Designing a nanobody against a Mytilus fatty-acid binding protein

The target is a cytosolic fatty-acid binding protein domain-containing protein from the mussel Mytilus; the sequence used may be one domain of it.

Target sequence: MSSDEMKEKFEGKWKVYKSENLDEILKALEIGFPLRKIAAQFSPVHTITIDGRKINLIIEAGPKKKEEDFLLDAEVDKKTEDGRDGKCMTTYTDGVWTTLTTPNDTTKSAITVTRVIQGGDLVMTISRGDVTGKRIFKRT

Starting nanobody: QVQLVESGGGLVQPGRSLRLSCAASGYTGPIVRMAWYRQAPGKQRELVASIFGGGIIRYADSVKGRFTISRDNGKNTVYLQMNSLKPEDTAVYYCNVNGNSYWGQGTQVTVSS

Predicted complex (target, then binder):
Amino acid sequence: MSSDEMKEKFEGKWKVYKSENLDEILKALEIGFPLRKIAAQFSPVHTITIDGRKINLIIEAGPKKKEEDFLLDAEVDKKTEDGRDGKCMTTYTDGVWTTLTTPNDTTKSAITVTRVIQGGDLVMTISRGDVTGKRIFKRT
Amino acid sequence: QVQLVESGGGLVQPGRSLRLSCAASGYTGPIVRMAWYRQAPGKQRELVASIFGGGIIRYADSVKGRFTISRDNGKNTVYLQMNSLKPEDTAVYYCNVNGNSYWGQGTQVTVSS
């Protein structure tokens, strides 16, 4: 039921057209300058494929391509962007797709990403500690 | 900003029960996970139990069947019911919201005969 709704709403290709507080959130994610430059210079395309509880995400920005897998309602091992070990939980509740990545190191704050469809656009909000950034996508 | 206040700890004999509570304030976004951790002297802080917004609950193997995590849906409060306490449960207990690196003072639980 919830995965069918999620597939209907989120599956497909999405291109970013607006970003808010991007550089600050990328710094908070401890993403290095080369990747931050690419993220600012290019308009990423997110390709989302949903099969049951499994979500595949392909991110393409200029010369870079990244692939991620998510499993709905299960906590899985995941490395953060800085290479540290953590756990990721993915949920879908009341139209909101949420991932929470919790580093195993309890001195580091978790990363929360929410994705929601608003007015036909995909609105992605990324938070770590007190820092929040946003990217807004059109379906392509 | 974020404030976490743990309470309910104490000194008890083995086999007894305690109920911990934690009030969280200063959050402006959604609370997607609430959890209890504990830290014994000389050891790293370890996860005891977690509860997610969708109702999914996880327990450390060492506390399964003895501890129950719950939250008040109308309040930012998480509870830990600790039954059949053992000396090895002795630790400072901390609550956590969304995996943040901000920690409260904790509440001491001591299980000793």

The site combines target strand residues M89, T98, L100, T102, T112 and T114 with two loop stretches, D73 to E75 and T106 to A110. Numbering is sequential along each chain and follows no antibody scheme. All structures and binding outcomes here are computed, not measured. Each design makes one substitution in the current lead, which at first is the starting nanobody.

1. P30N replaces a CDR1 proline that has no consistent contact with the target. The substitution is predicted to be tolerated, with no real gain, so proline stays. Asparagine finds no lasting partner either, which probably explains the indifference.

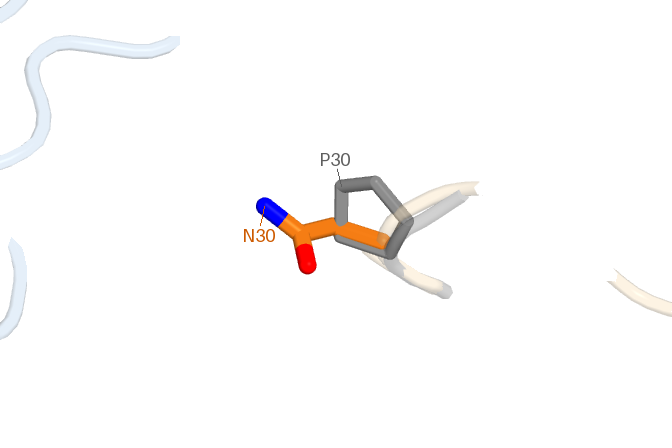
P30N, with no target residue near enough to draw; close-ups show the old side chain in gray, the new in orange and target residues in blue. Only one of the repeated predictions is pictured each time, with dashes for its possible hydrogen bonds; the discussion ignores those that don't recur across predictions.

2. S101A changes a CDR3 serine that rests against target K108 and S109, with both a backbone and a side-chain hydrogen bond to S109. The design comes out ahead in the prediction and becomes the current lead. Alanine gives up the side-chain bond, keeps the other contacts and adds packing against target T107. A close fit to this loop seems to matter more than the hydroxyl.

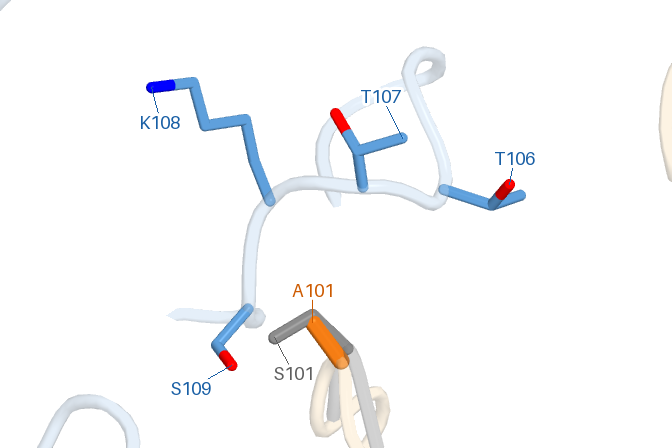
S101A beside target T106, T107, K108 and S109.

3. R58W puts tryptophan in place of a CDR2 arginine that, in the current lead, only grazes target A74, E75 and M89. This is predicted to be severely damaging, and arginine stays. No reliable binding arrangement emerges, so contacts cannot explain the loss, though the rigid indole may be too bulky here.

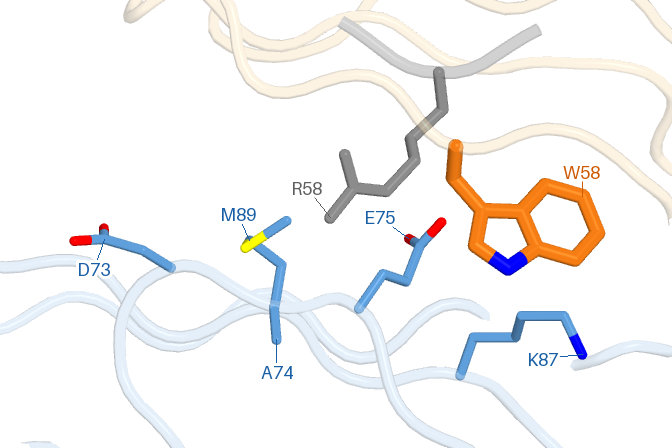
R58W with target D73, A74, E75, K87 and M89.

4. I56T alters a CDR2 isoleucine lying against target D73 and M89. The design underperforms in silico and is dropped. Threonine still reaches M89 but loses D73, and binder A101 loses its contact with target T107. The longer, nonpolar isoleucine probably covers this patch better.

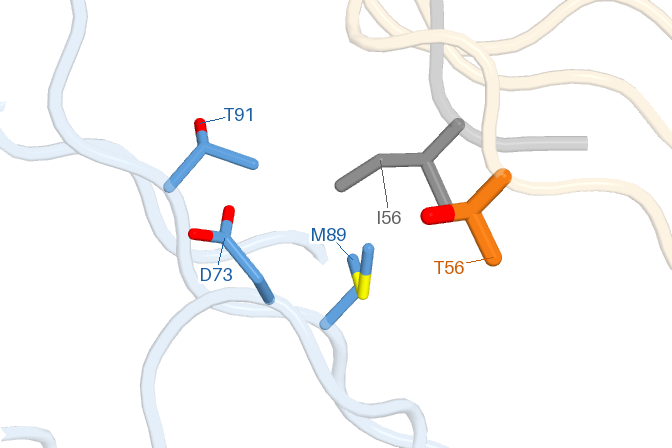
I56T near target D73, M89 and T91.

5. N98Y exchanges a CDR3 asparagine in marginal contact with target L100 and A110. The result is expected to be a much weaker binder and is discarded. The complex cannot be modelled with confidence, so crowding by the ring is only a guess.

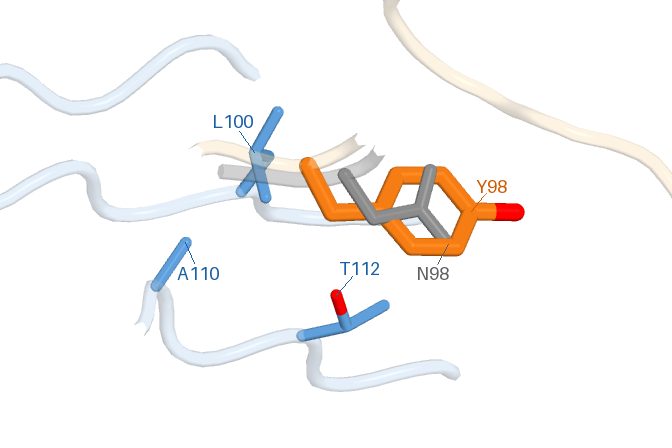
N98Y with target L100, A110 and T112.

6. Y102H changes a CDR3 tyrosine with no persistent target contact. It outperforms the current lead in silico and is carried forward. Histidine makes no persistent contact either, so the contacts do not explain the gain.

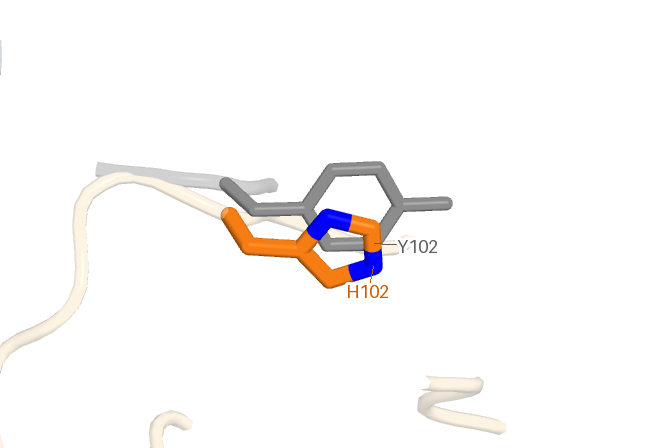
Y102H, with no target residue close enough to show.

7. V32Y replaces a CDR1 valine that sits against target L100. The substitution is predicted to strengthen binding and joins the current lead. Tyrosine lies on target T98 and T112 instead, and binder R58 regains a salt bridge to target E75 that was present at the start. The broad ring plausibly suits a strand surface of short threonine side chains that valine reaches less well.

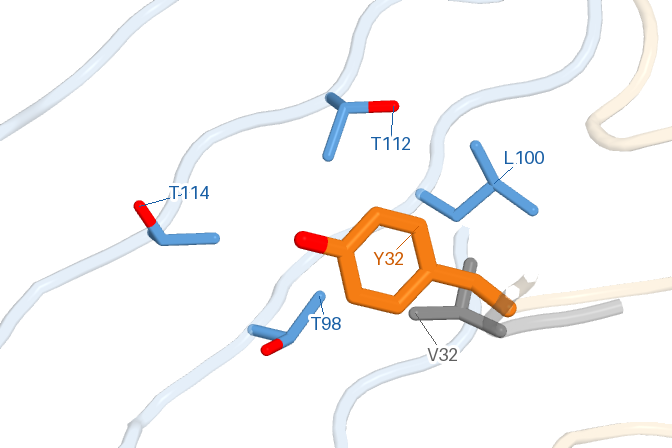
V32Y among target T98, L100, T112 and T114.

8. R58P removes the binder arginine that now pairs with target E75. The design comes out about level in the prediction, and the current lead is unchanged. Proline only brushes E75, while binder framework residue R45 gains a hydrogen bond to target T106. That bond may offset the lost salt bridge, which does not appear indispensable.

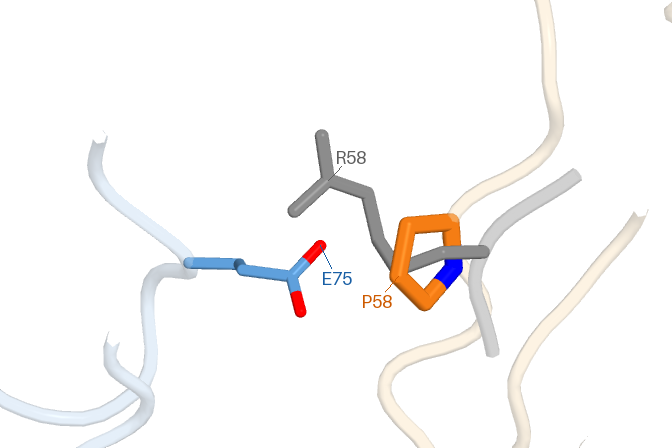
R58P next to target E75.

9. Y32Q swaps out the binder tyrosine covering target T98 and T112. This is predicted to weaken binding, so tyrosine remains. Glutamine holds on to T98 but not T112, supporting the idea that a flat ring spans these threonines better than a flexible polar chain.

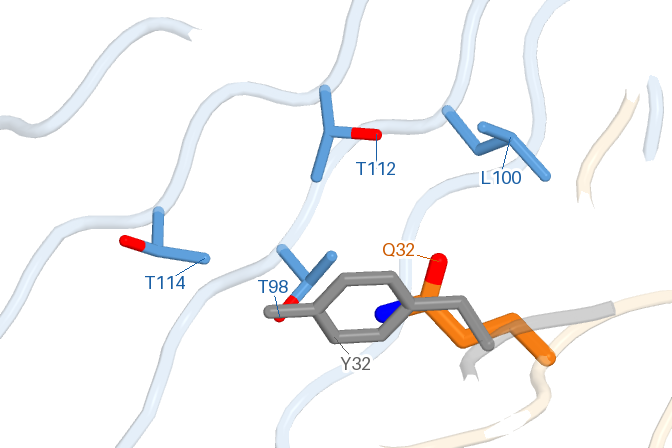
Y32Q with target T98, L100, T112 and T114.

10. R58Y replaces the binder's salt-bridge partner for target E75 with tyrosine. The design falls far behind in the prediction and is not kept. Tyrosine meets a different patch, contacting target V96 and V116 and hydrogen bonding to T114, while binder R45 and A101 lose their packing against target T106 and T107, respectively. Together with the tryptophan result, this suggests that a large aromatic here is incompatible with the original arrangement.

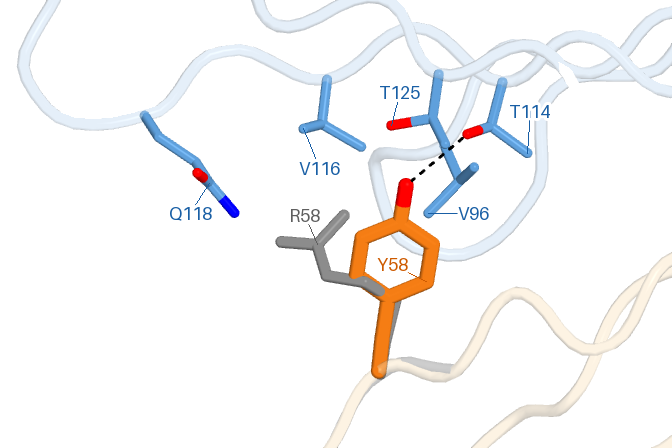
R58Y, with the old binder laid onto the new pose, near target V96, T114, V116, Q118 and T125.

11. G99E adds a side chain to the CDR3 glycine whose backbone hydrogen bonds to the backbone of target A110. It is predicted to weaken binding greatly, and glycine is retained. There is no dependable model of this complex to inspect, but such close backbone pairing may leave little room for a side chain.

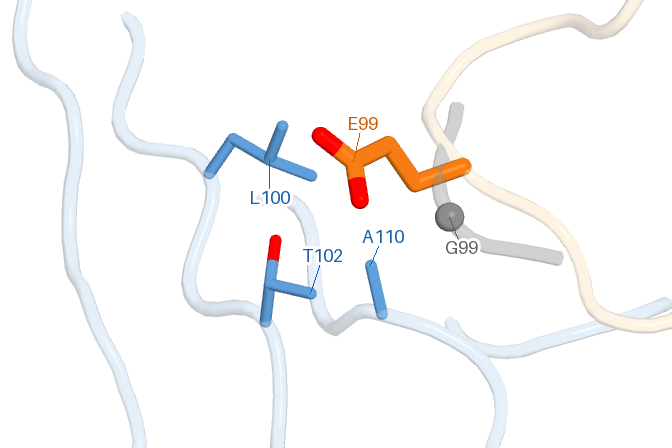
G99E beside target L100, T102 and A110.

12. R58S shortens the binder arginine that bridges to target E75. The design is expected to be a weaker binder and is set aside. Serine hardly reaches E75 and, unlike proline, brings no new bond elsewhere, so the lost charge pair probably goes uncompensated.

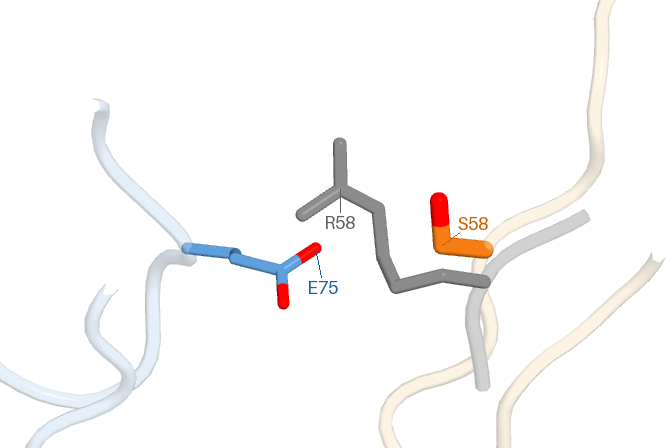
R58S alongside target E75.

13. N100F changes a CDR3 asparagine that only skims target S109. The substitution is predicted to be tolerated but brings no clear benefit, so it is not adopted. Phenylalanine makes the same glancing contact, suggesting that this side chain contributes little to the interface.

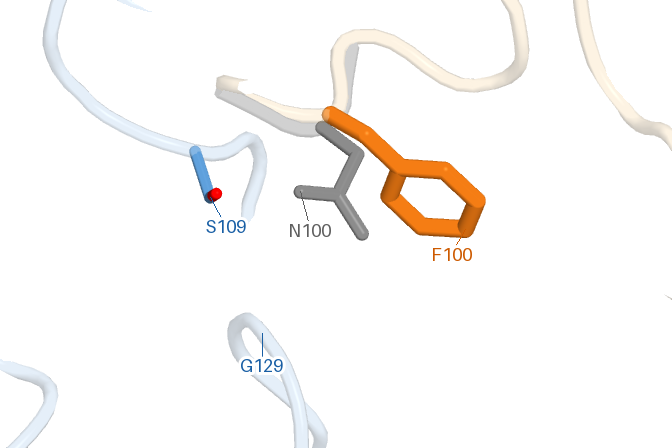
N100F near target S109 and G129.

14. F52L replaces a CDR2 phenylalanine nestled against target E75 and M89. The design underperforms by a wide margin in silico and is rejected. Leucine touches target M89 and T91 but leaves E75; binder R58 gains packing against E75, while binder I56 loses M89. The ring's shape probably helps seat this whole part of CDR2, which hydrophobicity alone does not achieve.

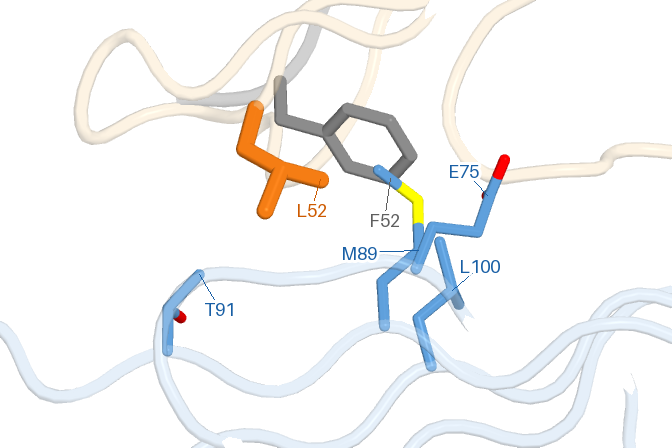
F52L with target E75, M89, T91 and L100.

15. A101K changes the binder alanine that fits against target T107, K108 and S109 and hydrogen bonds to S109 through its backbone. It comes out behind in the prediction, so alanine stays. Lysine makes only faint contact with those residues, and the backbone bond disappears. Target T106 also loses its packing with binder R45 and its hydrogen bond from binder W103. The long chain likely pushes the loop away, perhaps aided by repulsion from target K108.

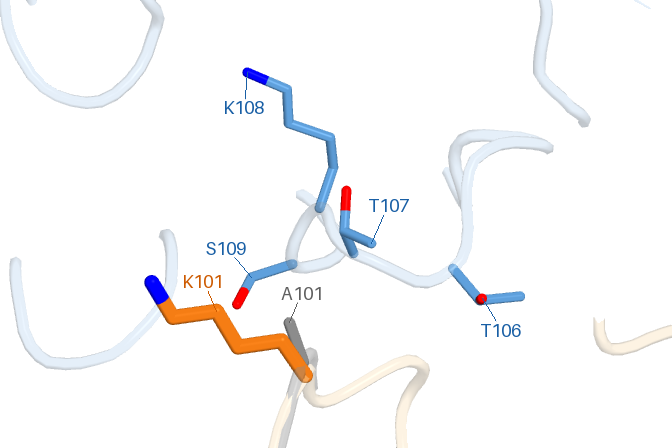
A101K beside target T106, T107, K108 and S109.

16. F52Y adds a hydroxyl to the binder ring that contacts target E75 and M89. The substitution is predicted to be advantageous, and this design becomes the current lead. Tyrosine preserves both contacts and hydrogen bonds to E75, while binder R58 gains packing against the same glutamate. The likely benefit is a donor for the carboxylate at no cost to the ring's fit.

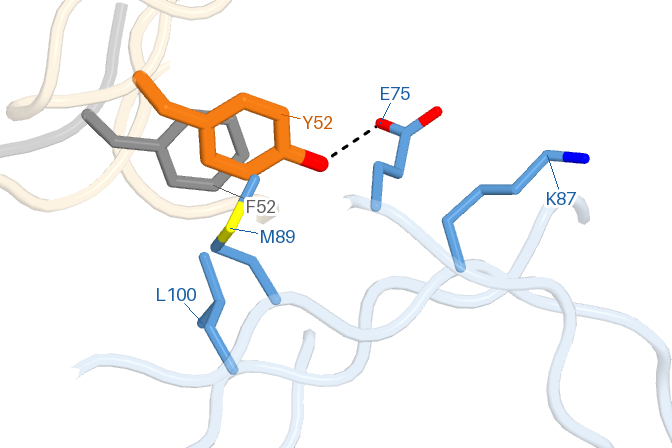
F52Y with target E75, K87, M89 and L100.

17. G99K puts lysine at the binder glycine that pairs, backbone to backbone, with target A110. It is predicted to be very damaging and is left out. The backbone bond survives and lysine contacts target L100 and T102, but the nanobody shifts. Binder T28 and Y32 gain hydrogen bonds to target T132 and T91, respectively, and binder P30 meets target T114. Meanwhile Y32 leaves target T112, and binder Y37 and R45 leave target T106. Since both charges fare badly here, side-chain bulk or the loss of glycine's flexibility is the likelier cause.

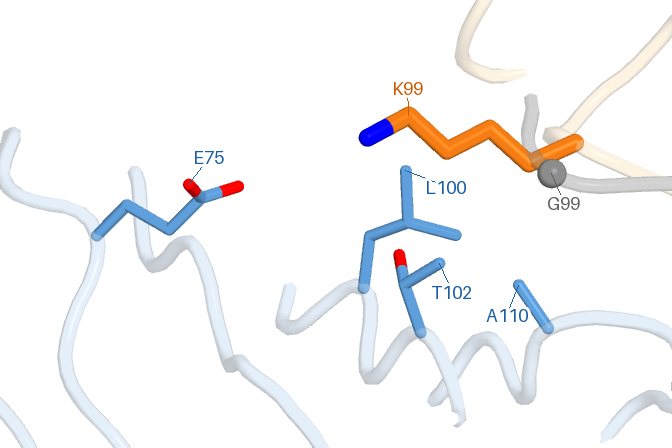
G99K near target E75, L100, T102 and A110.

The best design overall is design 16, which carries V32Y, F52Y, S101A and Y102H. It is expected to be a much stronger binder than the starting nanobody, and its interface is modelled with confidence.

Final nanobody: QVQLVESGGGLVQPGRSLRLSCAASGYTGPIYRMAWYRQAPGKQRELVASIYGGGIIRYADSVKGRFTISRDNGKNTVYLQMNSLKPEDTAVYYCNVNGNAHWGQGTQVTVSS

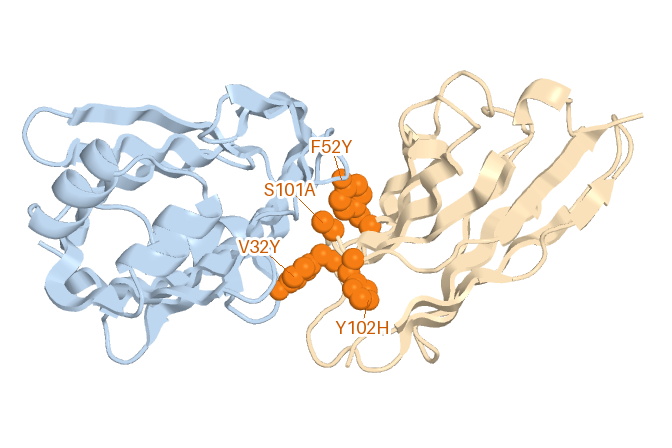
The whole final complex, with the target in pale blue, the binder in pale orange and side chains that differ from the start as orange spheres.

So what does this target want from a binder? On the strands, the predictions favor tyrosine at binder position 32, spanning target T98 and T112, with binder R33 lying against target L100. Around target D73, E75 and M89, they favor an aromatic hydrogen-bond donor at binder position 52 and a nonpolar isoleucine at 56. Arginine at 58 supplies a salt bridge to E75, although proline does about as well.

Along the target loop from T106 to A110, the predictions favor small residues that allow backbone hydrogen bonds: glycine at binder position 99 and alanine at 101. Binder framework residues Y37, R45 and W103 surround target T106, though no design varies them. Histidine is preferred to tyrosine at binder position 102 for no evident reason, and the substitutions tried at 30 and 100 make little difference.

The predictions argue against large aromatics at binder position 58, tyrosine at 98, long charged side chains at 99 or 101, small polar ones at 56 or 58, and removing the ring at 32 or 52.